A tryptophan sits on a strand at one end of this site on a YezG family immunity protein from Xanthomonas. Beside it runs an exposed sheet edge, flanked by a helix bearing acidic side chains. Our 65-residue minibinder starts with its first strand paired along that edge. Every structure and outcome here is a computed prediction, with no experiment behind it.

Target: MKSDNEIYNEIASILVDAAPADAEKLKINAEMKHGDDHCKSVYYYENKDGHEDWFIPNGKDINEKIMDLLIDLRRYFRLNNLFKDGSPWVAISMVIDINKSKVYSDFFYE

Starting binder: RREVYVGEVYFVVDEDGNTVRVDIQYIVELDEDEDGNRVPRIRPPEIDSDDPEAAREVLRELLRR

The two are predicted to dock like this:
Amino acid sequence: MKSDNEIYNEIASILVDAAPADAEKLKINAEMKHGDDHCKSVYYYENKDGHEDWFIPNGKDINEKIMDLLIDLRRYFRLNNLFKDGSPWVAISMVIDINKSKVYSDFFYE
Amino acid sequence: RREVYVGEVYFVVDEDGNTVRVDIQYIVELDEDEDGNRVPRIRPPEIDSDDPEAAREVLRELLRR
């Protein structure tokens, strides 16, 4: 089983490759509810001039690849008892600072 | 004026018990009315799936909202 850090890094790598070439920061908001059968993803970037916008991820099956990794991440949380009060999170927000090679994440519960 | 791309992936179980992937991509457009309220508008979605019937069912559910 992959660690949470390996999963974050894989998501970040996919998003960097899928993003506009001038992006310096990326953000993904993904909503999954409680099941592993649905994922709704929205993607944003920020360039060096501070321009922020949404983008269409470039590449094959990006939304599915992200969903698969988020399913793995929730499994990691489950197996390591990391959920708030035992209830799985239903959404995640991730920010990737490309220049600093840093990933930040927030989890949202119902 | 403002819009955002949305990617939705569904895994649905067909009549034979097989899991089928449906990938739906669409743009939500937010316009302002005369009072400045934001009114969402969905452009026609792009759908990718190996099962056209499963894709139509998911699209039907998406548009009901």

All replacements are in the binder. Each mutant is built on and compared with the current lead, initially the starting design.

## Mutant 1: E3M, V6T, I27V

Q: Is it true that this mutant binds more poorly than the current lead?

A: Yes, it is predicted to. In the lead, E3 rests against the target's W54 and hydrogen-bonds to it through the backbone, I27 grazes the same tryptophan, and V6 lies against target K40. The mutant has no reliable placement, so we cannot tell which replacement matters.

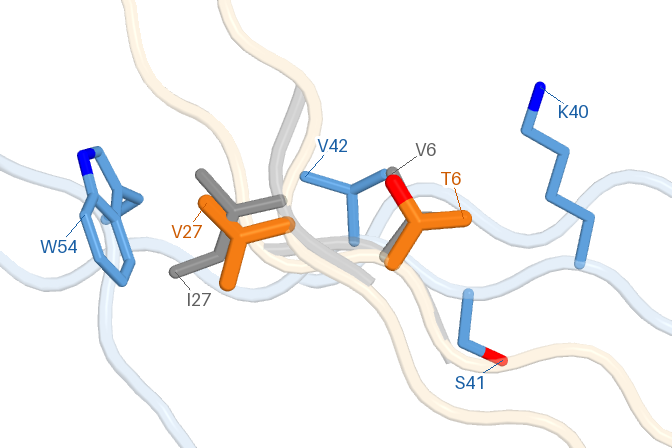
V6T and I27V near target K40, V42 and W54, with old side chains gray, new ones orange and target residues blue. Throughout, dashed lines are the polar contacts of just the one model drawn; the text counts only contacts that most of the models share.

## Mutant 2: V4Y

Q: Would V4Y leave binding unaffected?

A: No, predicted binding drops. V4 nestles among the target's V42, Y44 and W54, and with tyrosine the binder no longer docks convincingly. A broad, rigid ring may be hard to fit there.

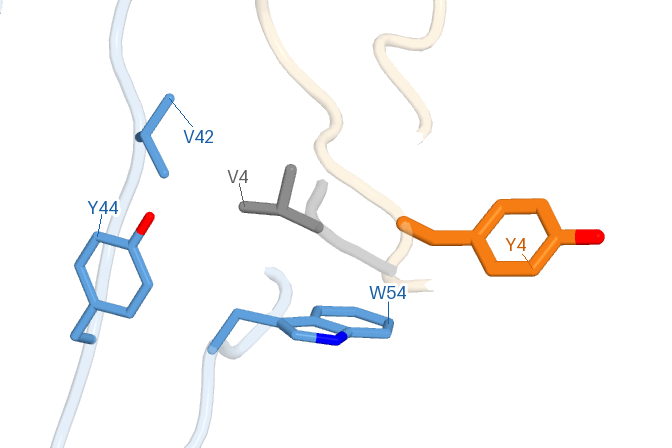
V4Y, overlaid on the earlier design's pose, with target V42, Y44 and W54.

## Mutant 3: E3Y, V6Q

Q: Does this pair retain, exceed or fall short of the lead's binding?

A: It falls short in the model. An aromatic replaces the glutamate beside target W54, and glutamine replaces the valine against target K40. Valine favors strands, so losing it could loosen the pairing, but the pose is uncertain and neither change is isolated.

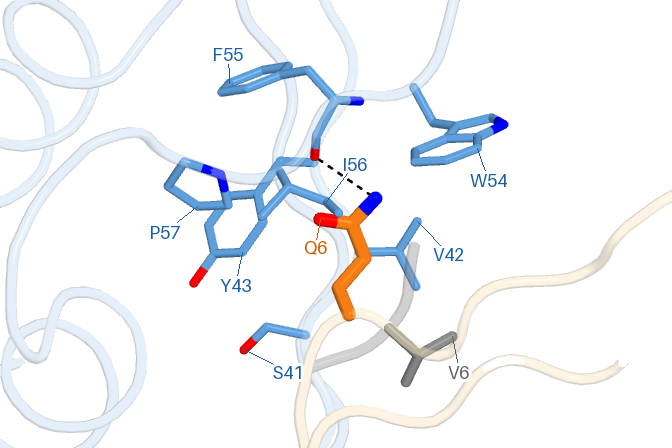
V6Q with target S41, V42, Y43 and W54 through P57.

## Mutant 4: Y5F, G7A, V9Y

Q: Are these replacements tolerated without loss of affinity?

A: Yes, predicted affinity is about unchanged, and the lead stays. F5 keeps the tyrosine's contacts with target W54, I56 and P57, but loses Y43 and the hydrogen bond to N63. A7 preserves the backbone bond to target S41 and adds contact with N63. Y9 still pairs with target C39 and touches M67, trading N63 for a hydrogen bond to E64. With the strand pairing intact, gains and losses may cancel.

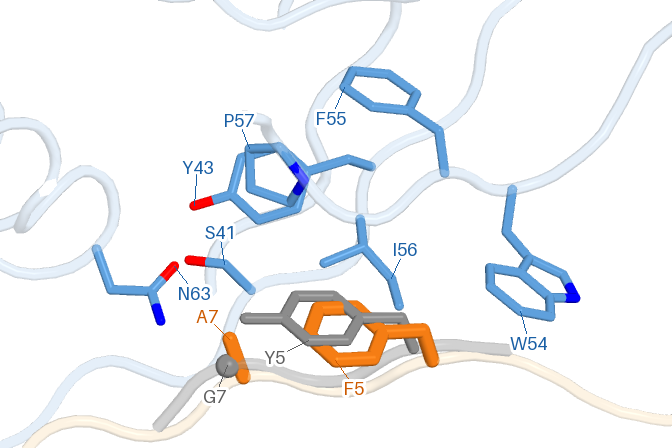
Y5F and G7A with target S41, Y43, W54, I56, P57 and N63.

## Mutant 5: E8I, D23E

Q: Where does this mutant land relative to the lead?

A: Below it in predicted binding, without a dependable pose. E8 hydrogen-bonds to target H38 and leans on K40, and isoleucine cannot make that side-chain bond. D23E meanwhile keeps a negative charge where the lead has one near target D61. Either could contribute.

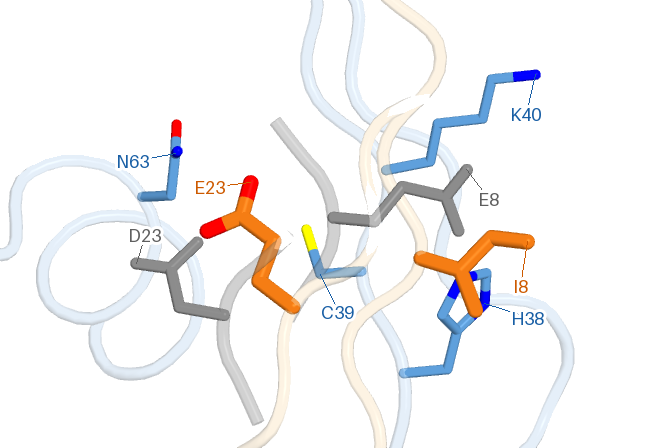
E8I and D23E, overlaid on the earlier pose, with target H38, C39, K40 and N63.

## Mutant 6: E3P, F11H, R21E

Q: Briefly, what do these do to binding?

A: They impair it, by prediction, and leave the docking unresolved. Proline constrains the backbone that bonds to target W54. Histidine offers a smaller, more polar ring than F11 to target D37 and M67. R21E turns a salt-bridge partner of target E64 into a like charge. All are plausible causes.

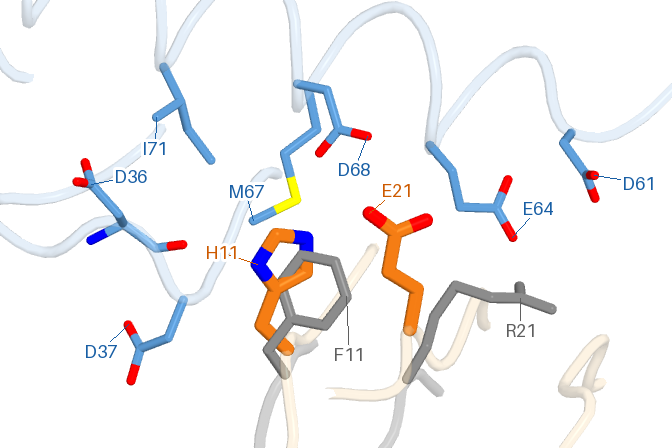
F11H and R21E with target D37, D61, E64, M67 and D68.

## Mutant 7: V6P

Q: Suppose a colleague expects V6P to bind more poorly than the lead. Do you agree?

A: Yes, the prediction goes that way, and no clear pose emerges. V6 touches target K40 and directly precedes G7, whose backbone pairs with target S41. Proline lacks a backbone NH and probably distorts this stretch of strand.

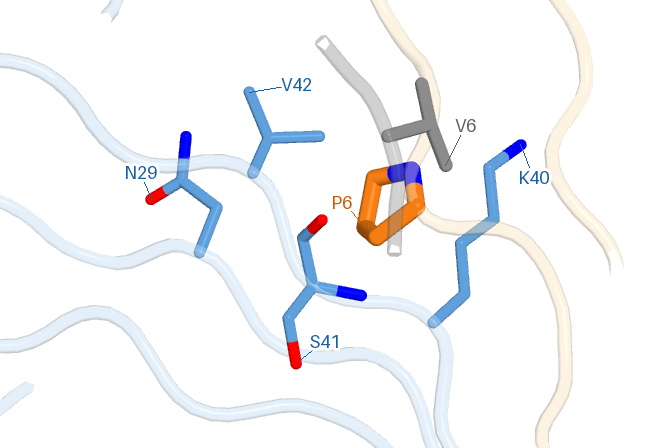
V6P, overlaid on the earlier pose, with target N29, K40, S41 and V42.

## Mutant 8: V4R, R38V

Q: Would this pair leave binding unaffected?

A: No, predicted binding rises, and this becomes the current lead. R4 keeps contact with target V42 and W54 but lets go of Y44. Unlike the tyrosine tried here, arginine is flexible and may drape its hydrocarbon stem over those residues. The binder's position 38, on its third strand, has no lasting target contact before or after, and its D23 now approaches the like-charged target E64. The contacts do not explain the gain or apportion it.

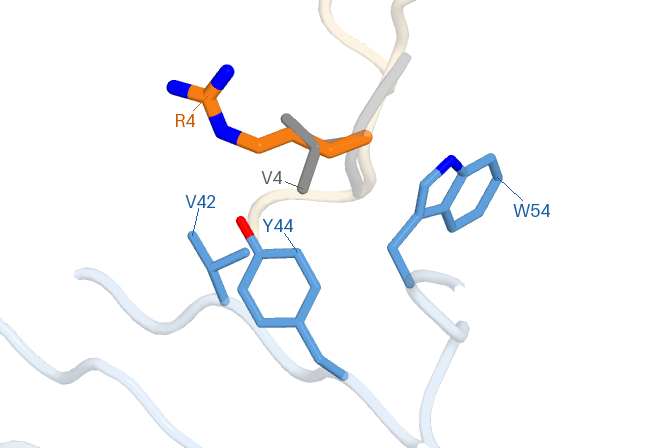
V4R with target V42, Y44 and W54.

## Mutant 9: Y5M, R21S, I27V

Q: Does this mutant match, beat or trail the lead?

A: It trails far behind in the prediction, with no trustworthy placement. Methionine removes the ring lying among target Y43, W54, I56 and P57. Serine gives up R21's salt bridges to target D61 and E64, and valine shortens I27, which now rests on target W54. The losses may compound.

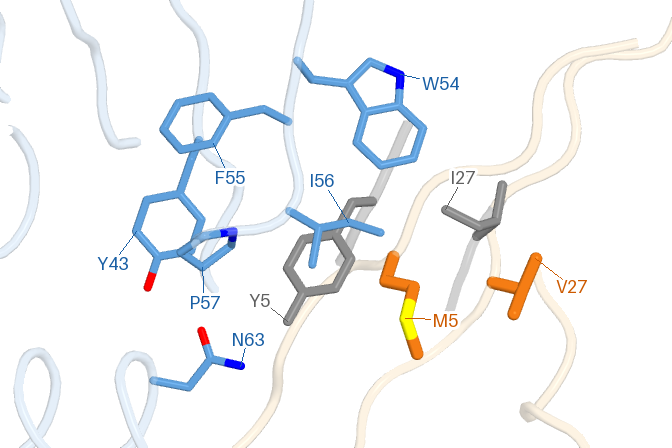
Y5M and I27V with target Y43, W54, I56, P57 and N63.

## Mutant 10: Y10R, Y26H

Q: Can the binder take these without losing affinity?

A: No, predicted affinity falls sharply and the pose becomes uncertain. Y10 lies against target H38 and hydrogen-bonds to it, while Y26 only brushes target K40. Losing the ring beside H38 is a reasonable suspect, though Y26H could also matter.

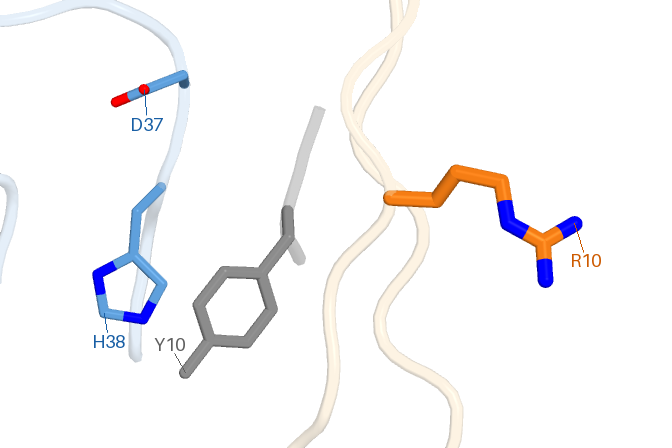
Y10R, overlaid on the earlier pose, with target D37 and H38.

## Mutant 11: Y10H, F11R

Q: Where does this pair land against the lead?

A: On par in the model, so the lead stays. H10 keeps a ring against target H38 but drops the hydrogen bond, and the binder's E8 gains contact with that histidine. R11 preserves phenylalanine's backbone bond to target D37 and its contacts with D37 and M67, while adding salt bridges to E64 and D68. The binder's R21 loses its bridge to target D61, perhaps offsetting the gain.

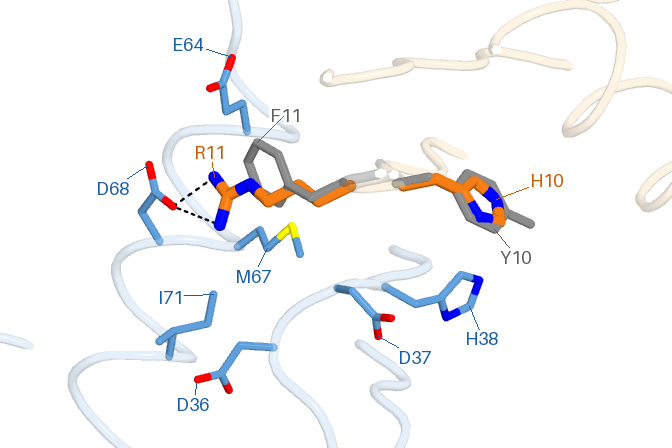
F11R and Y10H with target D37, H38, E64, M67 and D68.

## Mutant 12: E3S, E8F, F11A

Q: In short, what happens to binding?

A: It is predicted to weaken greatly, and the binder finds no settled position. Serine offers less surface to target W54, phenylalanine cannot reproduce E8's hydrogen bond to target H38, and alanine removes the bulk covering target M67. Their separate costs are unknown.

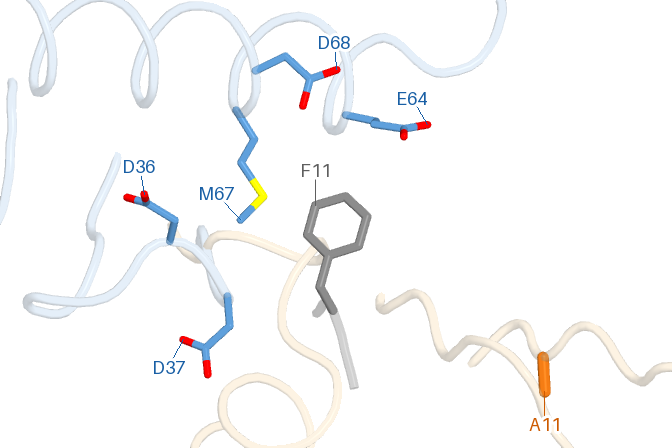
F11A, overlaid on the earlier pose, with target D37, E64, M67 and D68.

## Mutant 13: F11R

Q: Is it true that F11R alone binds more poorly than the lead?

A: No, predicted binding is comparable, and the lead stays. R11 again reaches target E64 and D68 while holding D37 and M67. Elsewhere, the binder's D23 no longer crowds target E64, but Y10 loses its hydrogen bond to target H38 and R21 its bridge to target D61. New salt bridges need not bring a net gain.

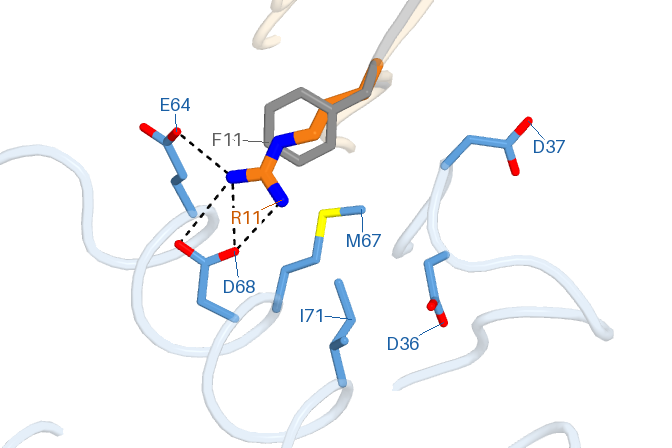
F11R with target D37, E64, M67, D68 and I71.

## Mutant 14: F11R, R21Q, D48R

Q: Would these leave binding unaffected?

A: No, modelled binding improves, and all three are carried forward. R11 bridges to target E64 and D68 as before. Q21 gives up arginine's salt bridges but hydrogen-bonds to E64. On the binder's fourth strand, D48R converts repulsion from target D61 into a salt bridge, and the binder's D23 no longer sits close to D61. Since F11R alone is neutral, the gain seems to need one or both companions, perhaps because positive charge is better spread across the acidic patch.

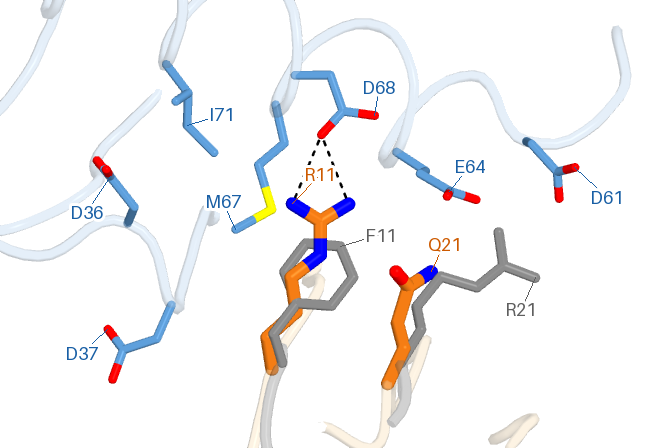
F11R and R21Q with target D37, D61, E64, M67 and D68.

## Mutant 15: I24V

Q: Does I24V retain, exceed or fall short of the lead's binding?

A: It exceeds it in the prediction and becomes the current lead. Neither side chain at this second-strand position keeps contact with the target, so contacts offer no explanation. An effect through the binder's own fold is possible.

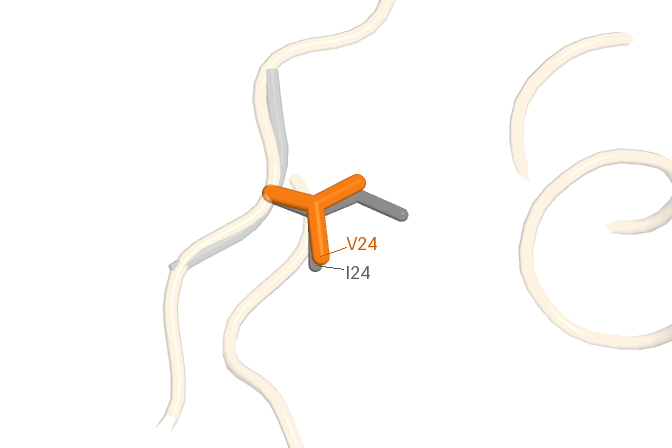
I24V, with no target residue near enough to draw.

## Mutant 16: Y10F, V13L, L62V

Q: Are these tolerated without loss of affinity?

A: Yes, predicted affinity even improves, and all are kept. Y10 has no hydrogen bond to target H38 in the current lead, and F10 preserves the ring contact. Position 13 on the binder's first strand and position 62 on its helix have no persistent target contact either way, leaving the gain unexplained.

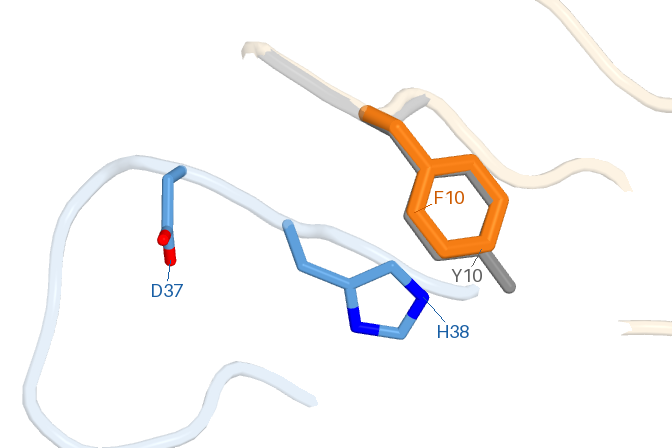
Y10F with target D37 and H38.

## What this target wants

Mutant 16 is the best design overall, with a confidently modelled interface and far better predicted binding than the start. It carries V4R, Y10F, F11R, V13L, R21Q, I24V, R38V, D48R and L62V.

Final binder: RRERYVGEVFRVLDEDGNTVQVDVQYIVELDEDEDGNVVPRIRPPEIRSDDPEAAREVLREVLRR

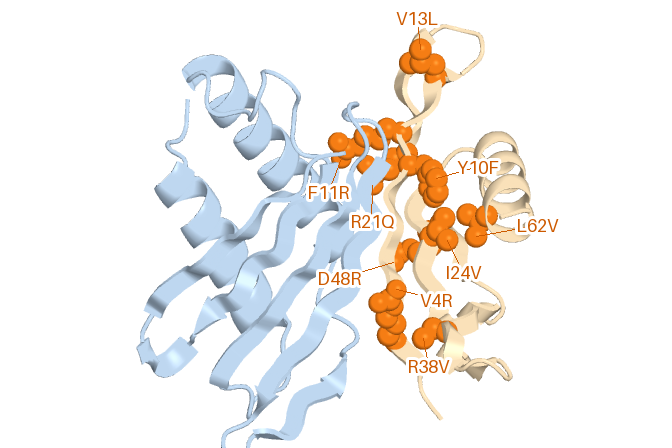
The final complex, target pale blue and binder pale orange, with side chains that differ from the start as orange spheres.

The predictions favor an unbroken edge strand, with binder positions 7, 9 and 11 pairing through their backbones with target S41, C39 and D37.

Around target W54, they favor an aromatic at binder position 5 and arginine at 4, which in the final design also hydrogen-bonds to target Y44. E3 and I27 complete this cluster, though neither is tested alone. Mid-strand, the favored designs keep V6 and E8 against target K40, a ring at 10 against H38, and hydrophobic surface at 9 against M67.

Facing target D61, E64 and D68, the predictions favor R11, Q21 and R48 as a set. They disfavor proline at 6 and tyrosine at 4. With less certainty, because these changes come in groups, they also discourage a hydrophobe at 8, alanine at 11, an acid at 21 and losing the ring at 5 or 10.